How does a small antibody domain hold on to a surface that is part grease and part charge? Our site, on the flagellar assembly factor FliW from Planctomycetota, mixes hydrophobic side chains, acidic loops and backbone groups open to hydrogen bonding. The binder is a nanobody. Every structure and outcome here is computed, with no experiment to confirm it.

Target: MEAESHLLTIASTRFGELQLEEDDLLYFPDGLLGLESCQRWILLIDWDHAACGWLQSATVPEIALAVVSPRRFVPDYQIRTTPAELQSLQLENLTEAQVLVIVGKNSCGQTLNLKAPLILNPTHRLGRQIIAKGDLPVRYVLPLSPTQLLKLAS

Starting binder: QVQLQESGGGLVQAGGSLRLSCAASGSFISLVRMGWYRQAPGKEREFVATISSSGSTKYADSVKGRFTISRDNAKNTVYLQMNSLKPEDTAVYYCAVPNGIDPPRGEPLAYWGQGTQVTVSS

Predicted complex (target, then binder):
């Protein structure tokens, strides 16, 4: 079946009206932890900070999550999952997966949720948030980089 | 920061072929749409081709059937194979990622490379 991309307008309280194509959307069949009803998302790249981006809900304008590629900050970051945890992602090759983590903040600064990464299949535009095996922190405090930290804080 | 580096332009005779490449540096490139635009002297920048992260493509009518866009996510690279070139294809060709954002301004912002010159002689 021909999957045609149509122009979409998505409302975002943070970014205003977004003009994009339907096949730019990422689909999370189970949503995210705590946001299980939010299944459709768009990834927006921060061109000033190549490791950083925003995952904007396509259906709830108020929901946008800062995300990073975790190996840019934790080079040894590895996750261990079961095949069943990845099966719904239609991954043919694990090297094709992309991994994002949600940026939060606490009294110590900006944090990465290394325990609950987002695993994405770019080819099928599917994603899943998993709870990674092993002793990984939910709130990994980022090393100070004033330029990157300041821009991600909003 | 993300950088887009176009290459492969040059001078070619009408009817010839060129292959443009755009290497992108940065995270997340495999998750976003990439595309090609071009600008001839004295004209507005125009759409040429786009490819989604899943491989779905679209082309401007003026290049359909002659140009092919493709991507290699392992290399963060997008290609434009240009065949049956015409003098009208003469332009600076720009690689683009339209899903950009400038967080301090809160606006969507397409990002463009520096461009590569393609000149097609008759």
């Amino acid at each position: 079946m021909e999957a045609e991309s149509h122009l979409l307008t998505i409302a975002s309280t943070r970014f205003g009206e977004l003009q994009l194509e339907e096949d730019d959307l990422l689909y999370f069949p189970d949503g995210l932890l705590g946001l299980e009803s939010c299944q459709r998302w768009i990834l927006l790249i921060d061109w000033d900070h190549a490791a950083c981006g925003w995952l904007q809900s396509a259906t709830v304008p108020e929901i946008a999550l800062a995300v990073v590629s975790p190996r840019r900050f934790v080079p040894d970051y590895q996750i261990r999952t079961t095949p069943a945890e990845l099966q719904s992602l239609q991954l043919e090759n694990l090297t094709e997966a992309q991994v994002l983590v949600i940026v939060g903040k606490n009294s110590c600064g900006q944090t990465l949720n290394l325990k609950a990464p987002l695993i994405l299949n770019p080819t099928h535009r599917l994603g899943r948030q998993i709870i990674a095996k092993g002793d990984l922190p939910v709130r990994y405090v980022l090393p100070l980089s004033p330029t990157q930290l300041l821009k991600l804080a909003s | 920061q993300v950088q887009l580096q176009e290459s492969g332009g040059g001078l070619v005779q009408a009817g010839g072929s060129l292959r443009l490449s755009c290497a992108a540096s940065g995270s997340f490139i495999s998750l976003v749409r990439m595309g090609w635009y071009r600008q001839a002297p004295g004209k507005e920048r125009e759409f040429v081709a786009t490819i989604s992260s899943s491989g779905s493509t679209k082309y401007a009518d003026s290049v359909k059937g002659r140009f092919t866009i493709s991507r290699d996510n392992a290399k963060n690279t997008v290609y434009l194979q240009m065949n049956s070139l015409k003098p009208e294809d003469t332009a600076v060709y720009y690689c683009a990622v339209p899903n950009g954002i400038d967080p301090p301004r809160g606006e969507p912002l397409a990002y463009w490379g520096q461009g590569t010159q393609v000149t097609v002689s008759s």

We number each chain sequentially, without an antibody scheme. Edits are always in the binder, and each mutant is built on the running best, initially this starting design.

## Mutant 1

We begin with R33H and G106S. In CDR1, R33 forms salt bridges with the target's D23 and D24; in CDR3, G106 only grazes target R14 and F15. The predicted binding verdict: much worse. No reliable pose emerges. Histidine is shorter and mostly neutral, so lost charge pairing is plausible, though the serine may contribute.

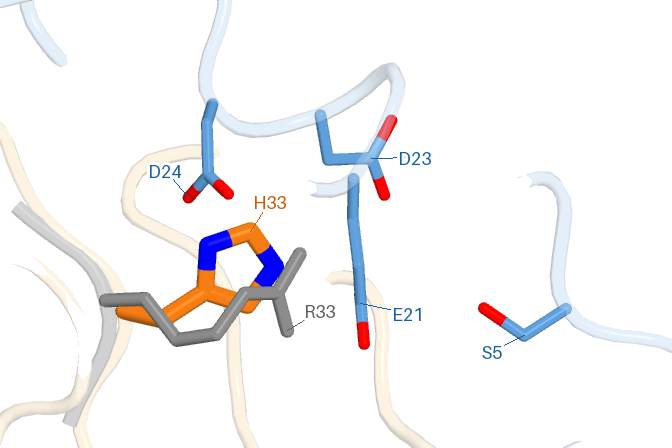
R33H near target E21, D23 and D24, with the old side chain gray, the new one orange and target residues blue. Here and below, any dashes link polar atoms that lie close in one sampled model; a bond that most other predictions lack is treated as absent in the text.

## Mutant 2

Next come F28L and I101K. F28, in CDR1, fills a hydrophobic pocket including target L43, I45, V67 and L100. I101, in CDR3, lies against target F15, L44 and W54. With these edits, the binder is expected to bind about as tightly. Leucine reaches only target I45, A51 and C52, while lysine keeps F15, L44 and a backbone bond to I45. Greasy stretches in both replacements may suffice.

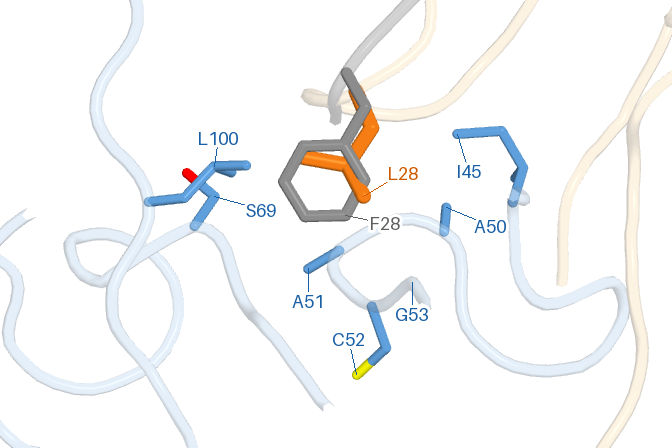
F28L among target I45, A51, C52 and L100.

## Mutant 3

Now take S27Q and Y111N. S27, in CDR1, shares a backbone hydrogen bond with target A50, and Y111, in CDR3, rests on target W47. On assessment, the binder is predicted to perform like the running best. Glutamine hydrogen-bonds to target S69 instead, and asparagine still meets W47, suggesting some latitude at both positions.

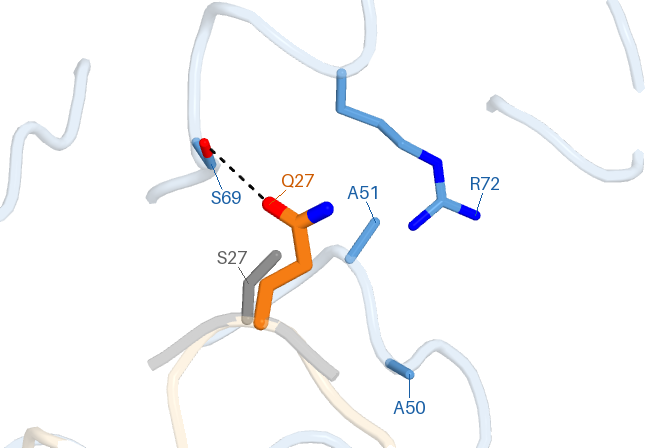
S27Q beside target A50, A51 and S69.

## Mutant 4

S27G and Y111S shrink those same neighbors of target A50 and W47. The computed result for binding is rough parity with the running best. Glycine loses the A50 bond, while serine stays against W47. Neither that bond nor the tyrosine ring seems essential here.

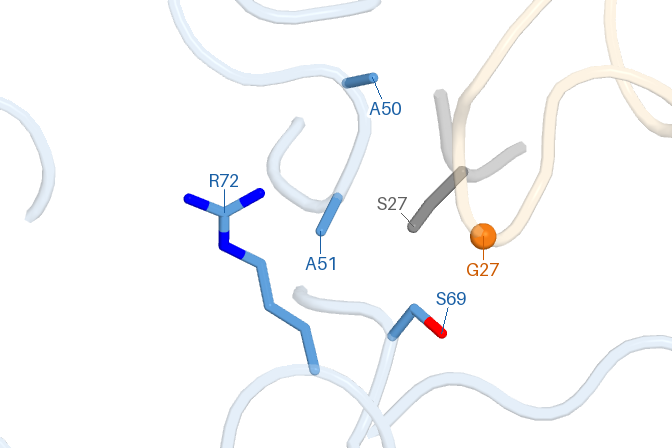
S27G near target A50, A51 and S69.

## Mutant 5

F28I changes the pocket residue, and G100L enlarges a CDR3 glycine that skims target I45 and W47. The verdict on modelled binding: far weaker. There is no dependable pose to inspect. Branching near the backbone may suit the pocket poorly, or leucine may crowd the loop in this arrangement.

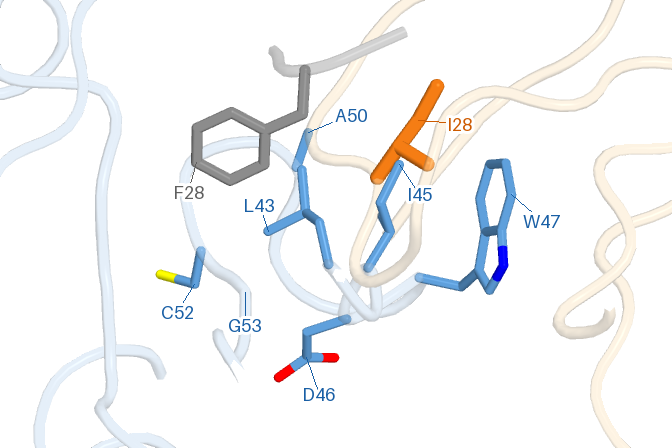
F28I laid onto the earlier pose, near target L43, I45 and C52.

## Mutant 6

Consider V32I and I101V. V32, in CDR1, touches target I45; I101 meets target F15, L44 and W54. With this pair, we expect tighter binding. Isoleucine keeps the I45 contact. Valine gives up W54 but adds a backbone bond to target W47, while binder P103 settles against F15 and W54. The smaller residue may let CDR3 seat better, though neither edit is isolated. Both carry forward into the new running best.

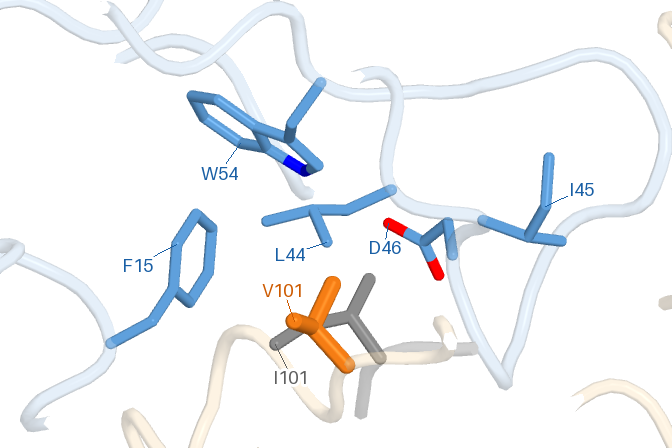
I101V beside target F15, L44, I45 and W54.

## Mutant 7

F28D puts a charge in place of the pocket's phenylalanine, and Y111N replaces the ring on target W47. Assessed together, they are predicted to underperform the running best. Aspartate leaves the pocket, merely brushing target R72 and Q98, while asparagine keeps W47. Since Y111N was tolerated in mutant 3, the emptied pocket is the likelier cause.

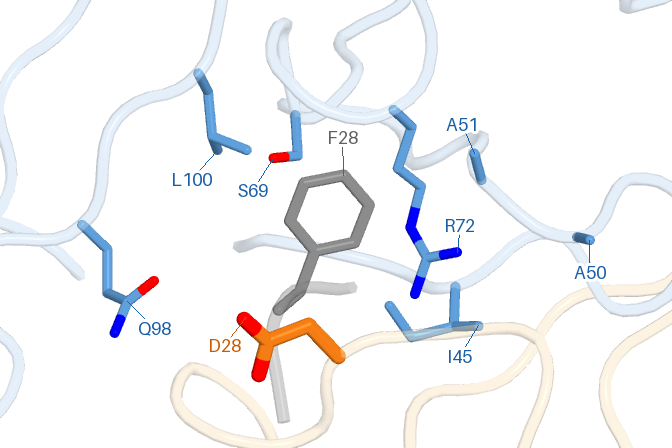
F28D near target I45, R72, Q98 and L100.

## Mutant 8

Here we have L31H and S52T. L31, in CDR1, nestles against target L43, Q98, L120 and P122; S52, in CDR2, hardly reaches target D23 and D24. The computed result is a large loss in binding. The model cannot place this binder with confidence. A polar ring may suit that largely greasy patch badly, but threonine's part is unknown.

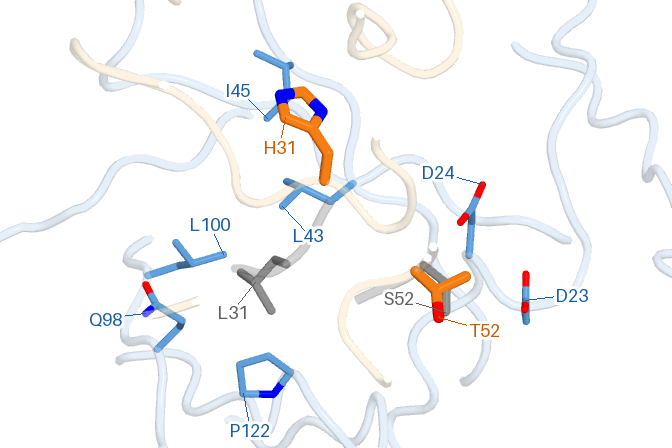
L31H and S52T laid onto the earlier pose, near target D23, D24, L43 and P122.

## Mutant 9

F28M and R33N alter both the pocket residue and the arginine paired with target D23 and D24. Our predicted verdict: binding is much poorer. No trustworthy pose results. Methionine stays hydrophobic, but asparagine cannot form salt bridges, so lost charge is a reasonable suspect, echoing mutant 1.

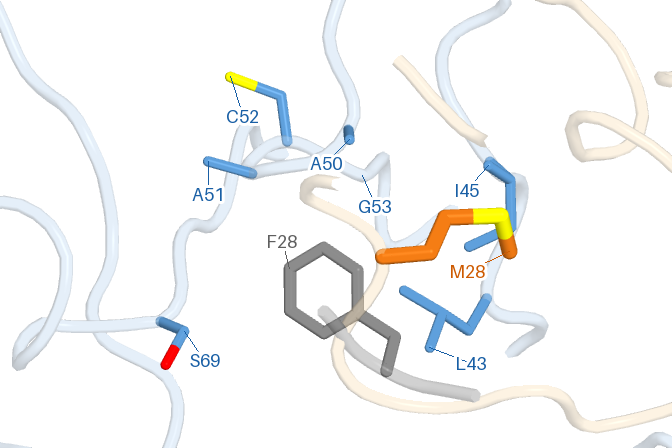
F28M laid onto the earlier pose, near target L43, I45 and C52.

## Mutant 10

We turn to S27K and N99A. S27 now hydrogen-bonds to target A50 and R72. N99, in CDR3, touches target L20 and bonds to D24 and the I45 backbone. With these edits, the binder is expected to bind far less tightly. Its placement is uncertain. Lysine might repel R72, and alanine cannot make asparagine's side-chain bonds; either could matter.

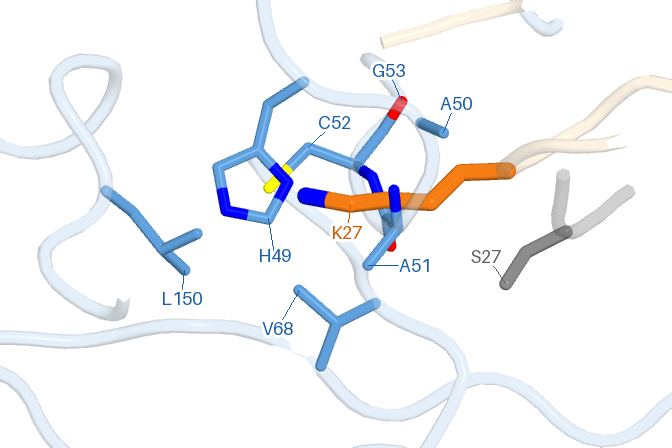
S27K laid onto the earlier pose, near target A50, A51 and C52.

## Mutant 11

Next are S53F and P108K. S53, in CDR2, hydrogen-bonds to the backbone of target P122, and P108, in CDR3, leans on target L18. On assessment, the binder is predicted to outperform the running best. The pose shifts. Phenylalanine spreads across target D24, L26, P122 and R125. Lysine meets target W47 and D48, making a backbone bond to W47, and binder R33 gains a salt bridge to target E21. More buried surface and a backbone freed from proline could both help. We keep both edits.

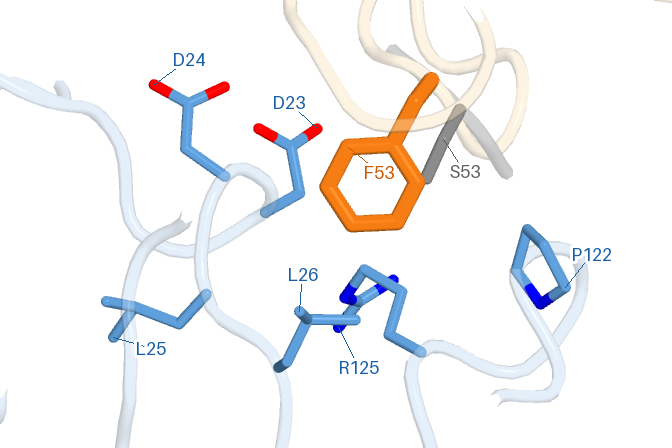
S53F against target D24, L26, P122 and R125.

## Mutant 12

Now for T50I and L109Y. T50, in CDR2, scarcely meets target E21. L109, in CDR3, contacts target F15 and L44 and bonds to the W47 backbone. The modelled result is a steep loss in binding relative to the running best. The pose moves: isoleucine finds no stable partner, tyrosine touches only W47, and binder R33 loses its bridge to target D23. Tyrosine may fit poorly beside F15 and L44, though T50I could also drive the shift.

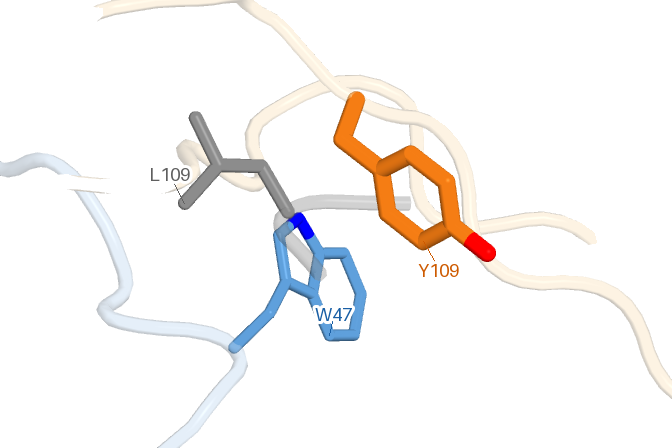
L109Y beside target W47, with the old binder laid onto the new pose.

## Mutant 13

G100I and V101G move bulk one step along CDR3. In the current pose, G100 has no consistent partner and V101 touches target E17. The predicted binding verdict: improved. Isoleucine lies on target L18 and L20 and pairs its backbone with Q19, while binder R105 and G106 gain bonds to the backbone of target T13 and F15. Glycine's flexibility may let the loop follow this strand. This pair joins the running best.

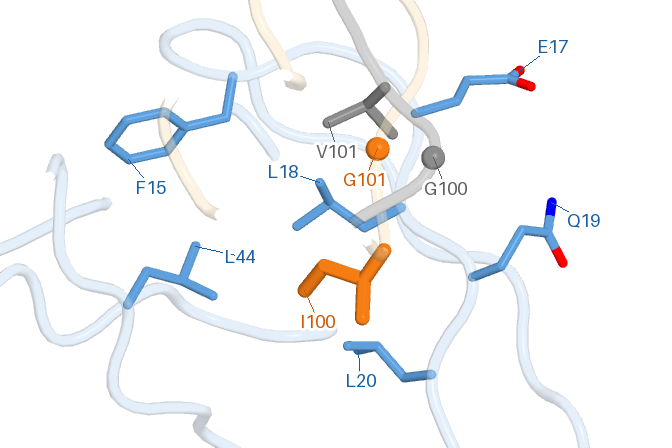
G100I and V101G along target E17, L18, Q19 and L20.

## Mutant 14

I100L changes that residue on target L18 and L20. K108P replaces a lysine that now has a salt bridge to target D46 and a backbone bond to W47. With both, expected binding is far weaker. No convincing pose appears. Proline has neither the charge nor a backbone NH, which this arrangement may need, although leucine could share the blame.

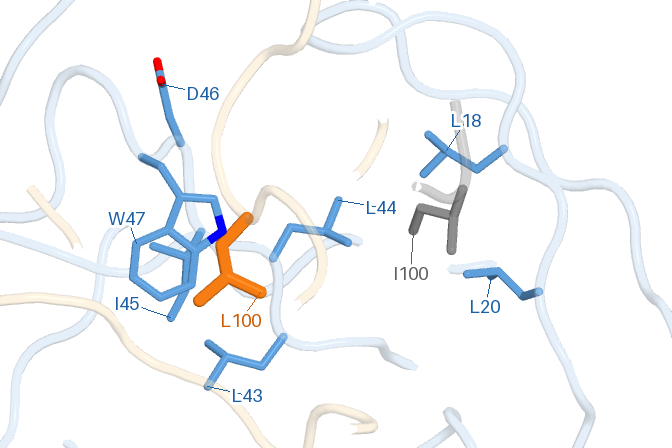
I100L laid onto the earlier pose, near target L18, L20 and L44.

## Mutant 15

F28N makes the pocket residue polar, and Y111E puts an acid where tyrosine meets target W47. Assessed together, they are predicted to fall far short of the running best. The model settles on no clear pose. Asparagine probably suits the greasy pocket poorly, and glutamate may be unwelcome near target D46 and D48.

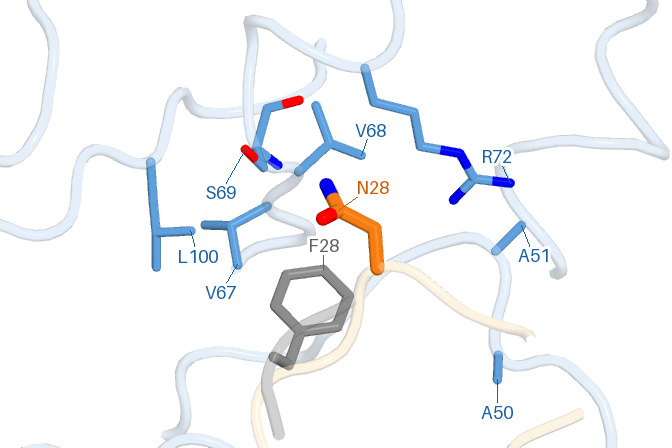
F28N laid onto the earlier pose, near target V67, V68 and L100.

## Mutant 16

R33D reverses the charge facing target E21, D23 and D24, and I100L again changes the residue on target L18 and L20. The computed result is a heavy loss in binding. The binder docks differently, with aspartate near the like-charged target D46 and leucine in the pocket that binder F28 had filled. Repulsion from the acidic cluster is a plausible cause, but I100L is never tested alone.

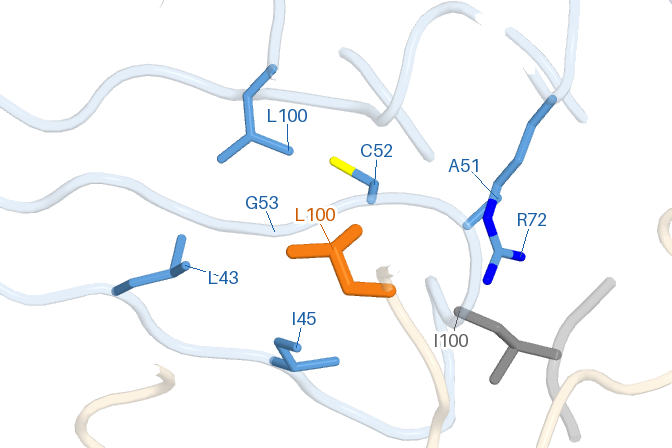
I100L near target L43, I45 and C52, with the old binder laid onto the new pose.

## Mutant 17

Take I29R and S54Y. I29, in CDR1, just brushes target W47; S54, in CDR2, sits against target T123 and R125. The verdict on predicted binding: substantially worse. In a different pose, arginine meets target F15 and W54, and tyrosine takes the L26 and P122 patch previously held by binder F53. The neighboring rings may compete, but the contacts do not settle the cause.

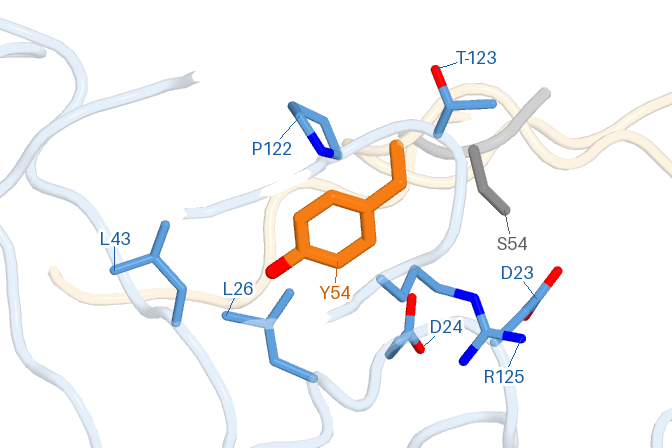
S54Y near target D24, L26, P122 and R125.

## Mutant 18

L109F enlarges the residue on target F15 and L44, and Y111G removes the side chain on target W47. With these edits, the binder is expected to bind less tightly. Phenylalanine adds target I45 and D46, but glycine nearly loses W47, and binder G106 loses its backbone bond to F15. Extra bulk may displace the loop, or position 111 may need at least a small side chain.

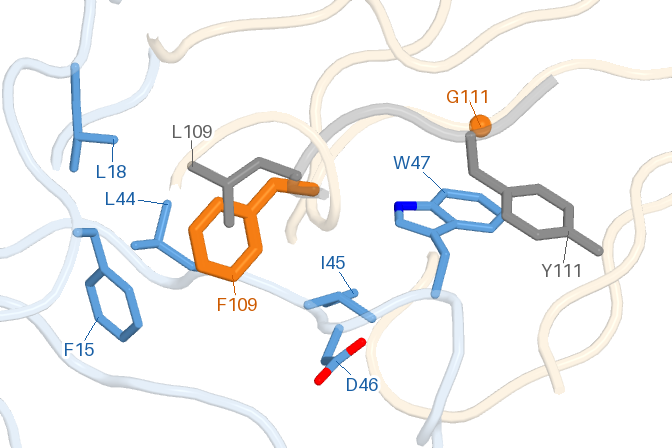
L109F and Y111G near target F15, L44 and W47.

## What the site asks for

The overall best is mutant 13, with a confidently modelled interface and predicted binding far better than the start. Relative to that start, it carries V32I, S53F, G100I, I101G and P108K.

Final binder: QVQLQESGGGLVQAGGSLRLSCAASGSFISLIRMGWYRQAPGKEREFVATISFSGSTKYADSVKGRFTISRDNAKNTVYLQMNSLKPEDTAVYYCAVPNIGDPPRGEKLAYWGQGTQVTVSS

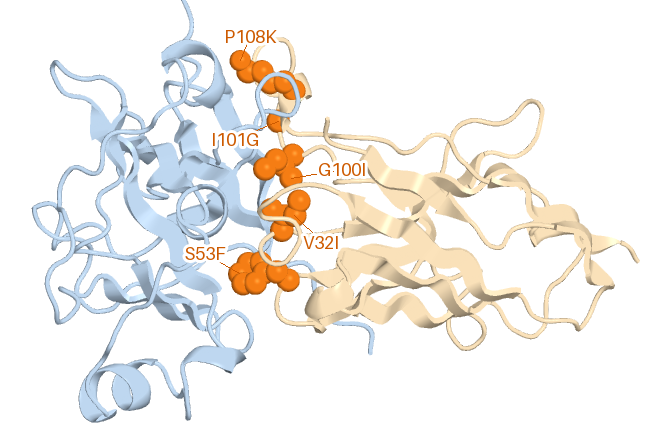
The final complex, with the target pale blue, the binder pale orange and changed side chains as orange spheres.

Because the edits came in pairs, individual roles remain inferences. In CDR1, the predictions favor phenylalanine at 28 for the target's pocket around I45, V67 and L100, with leucine tolerated once. They favor hydrophobic residues at 31 and 32, and arginine at 33 facing target E21, D23 and D24. In CDR2, they favor an aromatic at 53 over target L26 and P122, beside a small residue at 54.

In CDR3, they favor isoleucine then glycine at 100 and 101 along the target's L18 strand, lysine at 108 by target D46 and W47, and leucine at 109 against target F15 and L44. Binder positions 27 and 111 accept some neutral substitutions.

The predictions argue against polar residues at 28 or 31, losing the positive charge at 33, leucine at 100, restoring proline at 108, and aromatic rings at 54 or 109.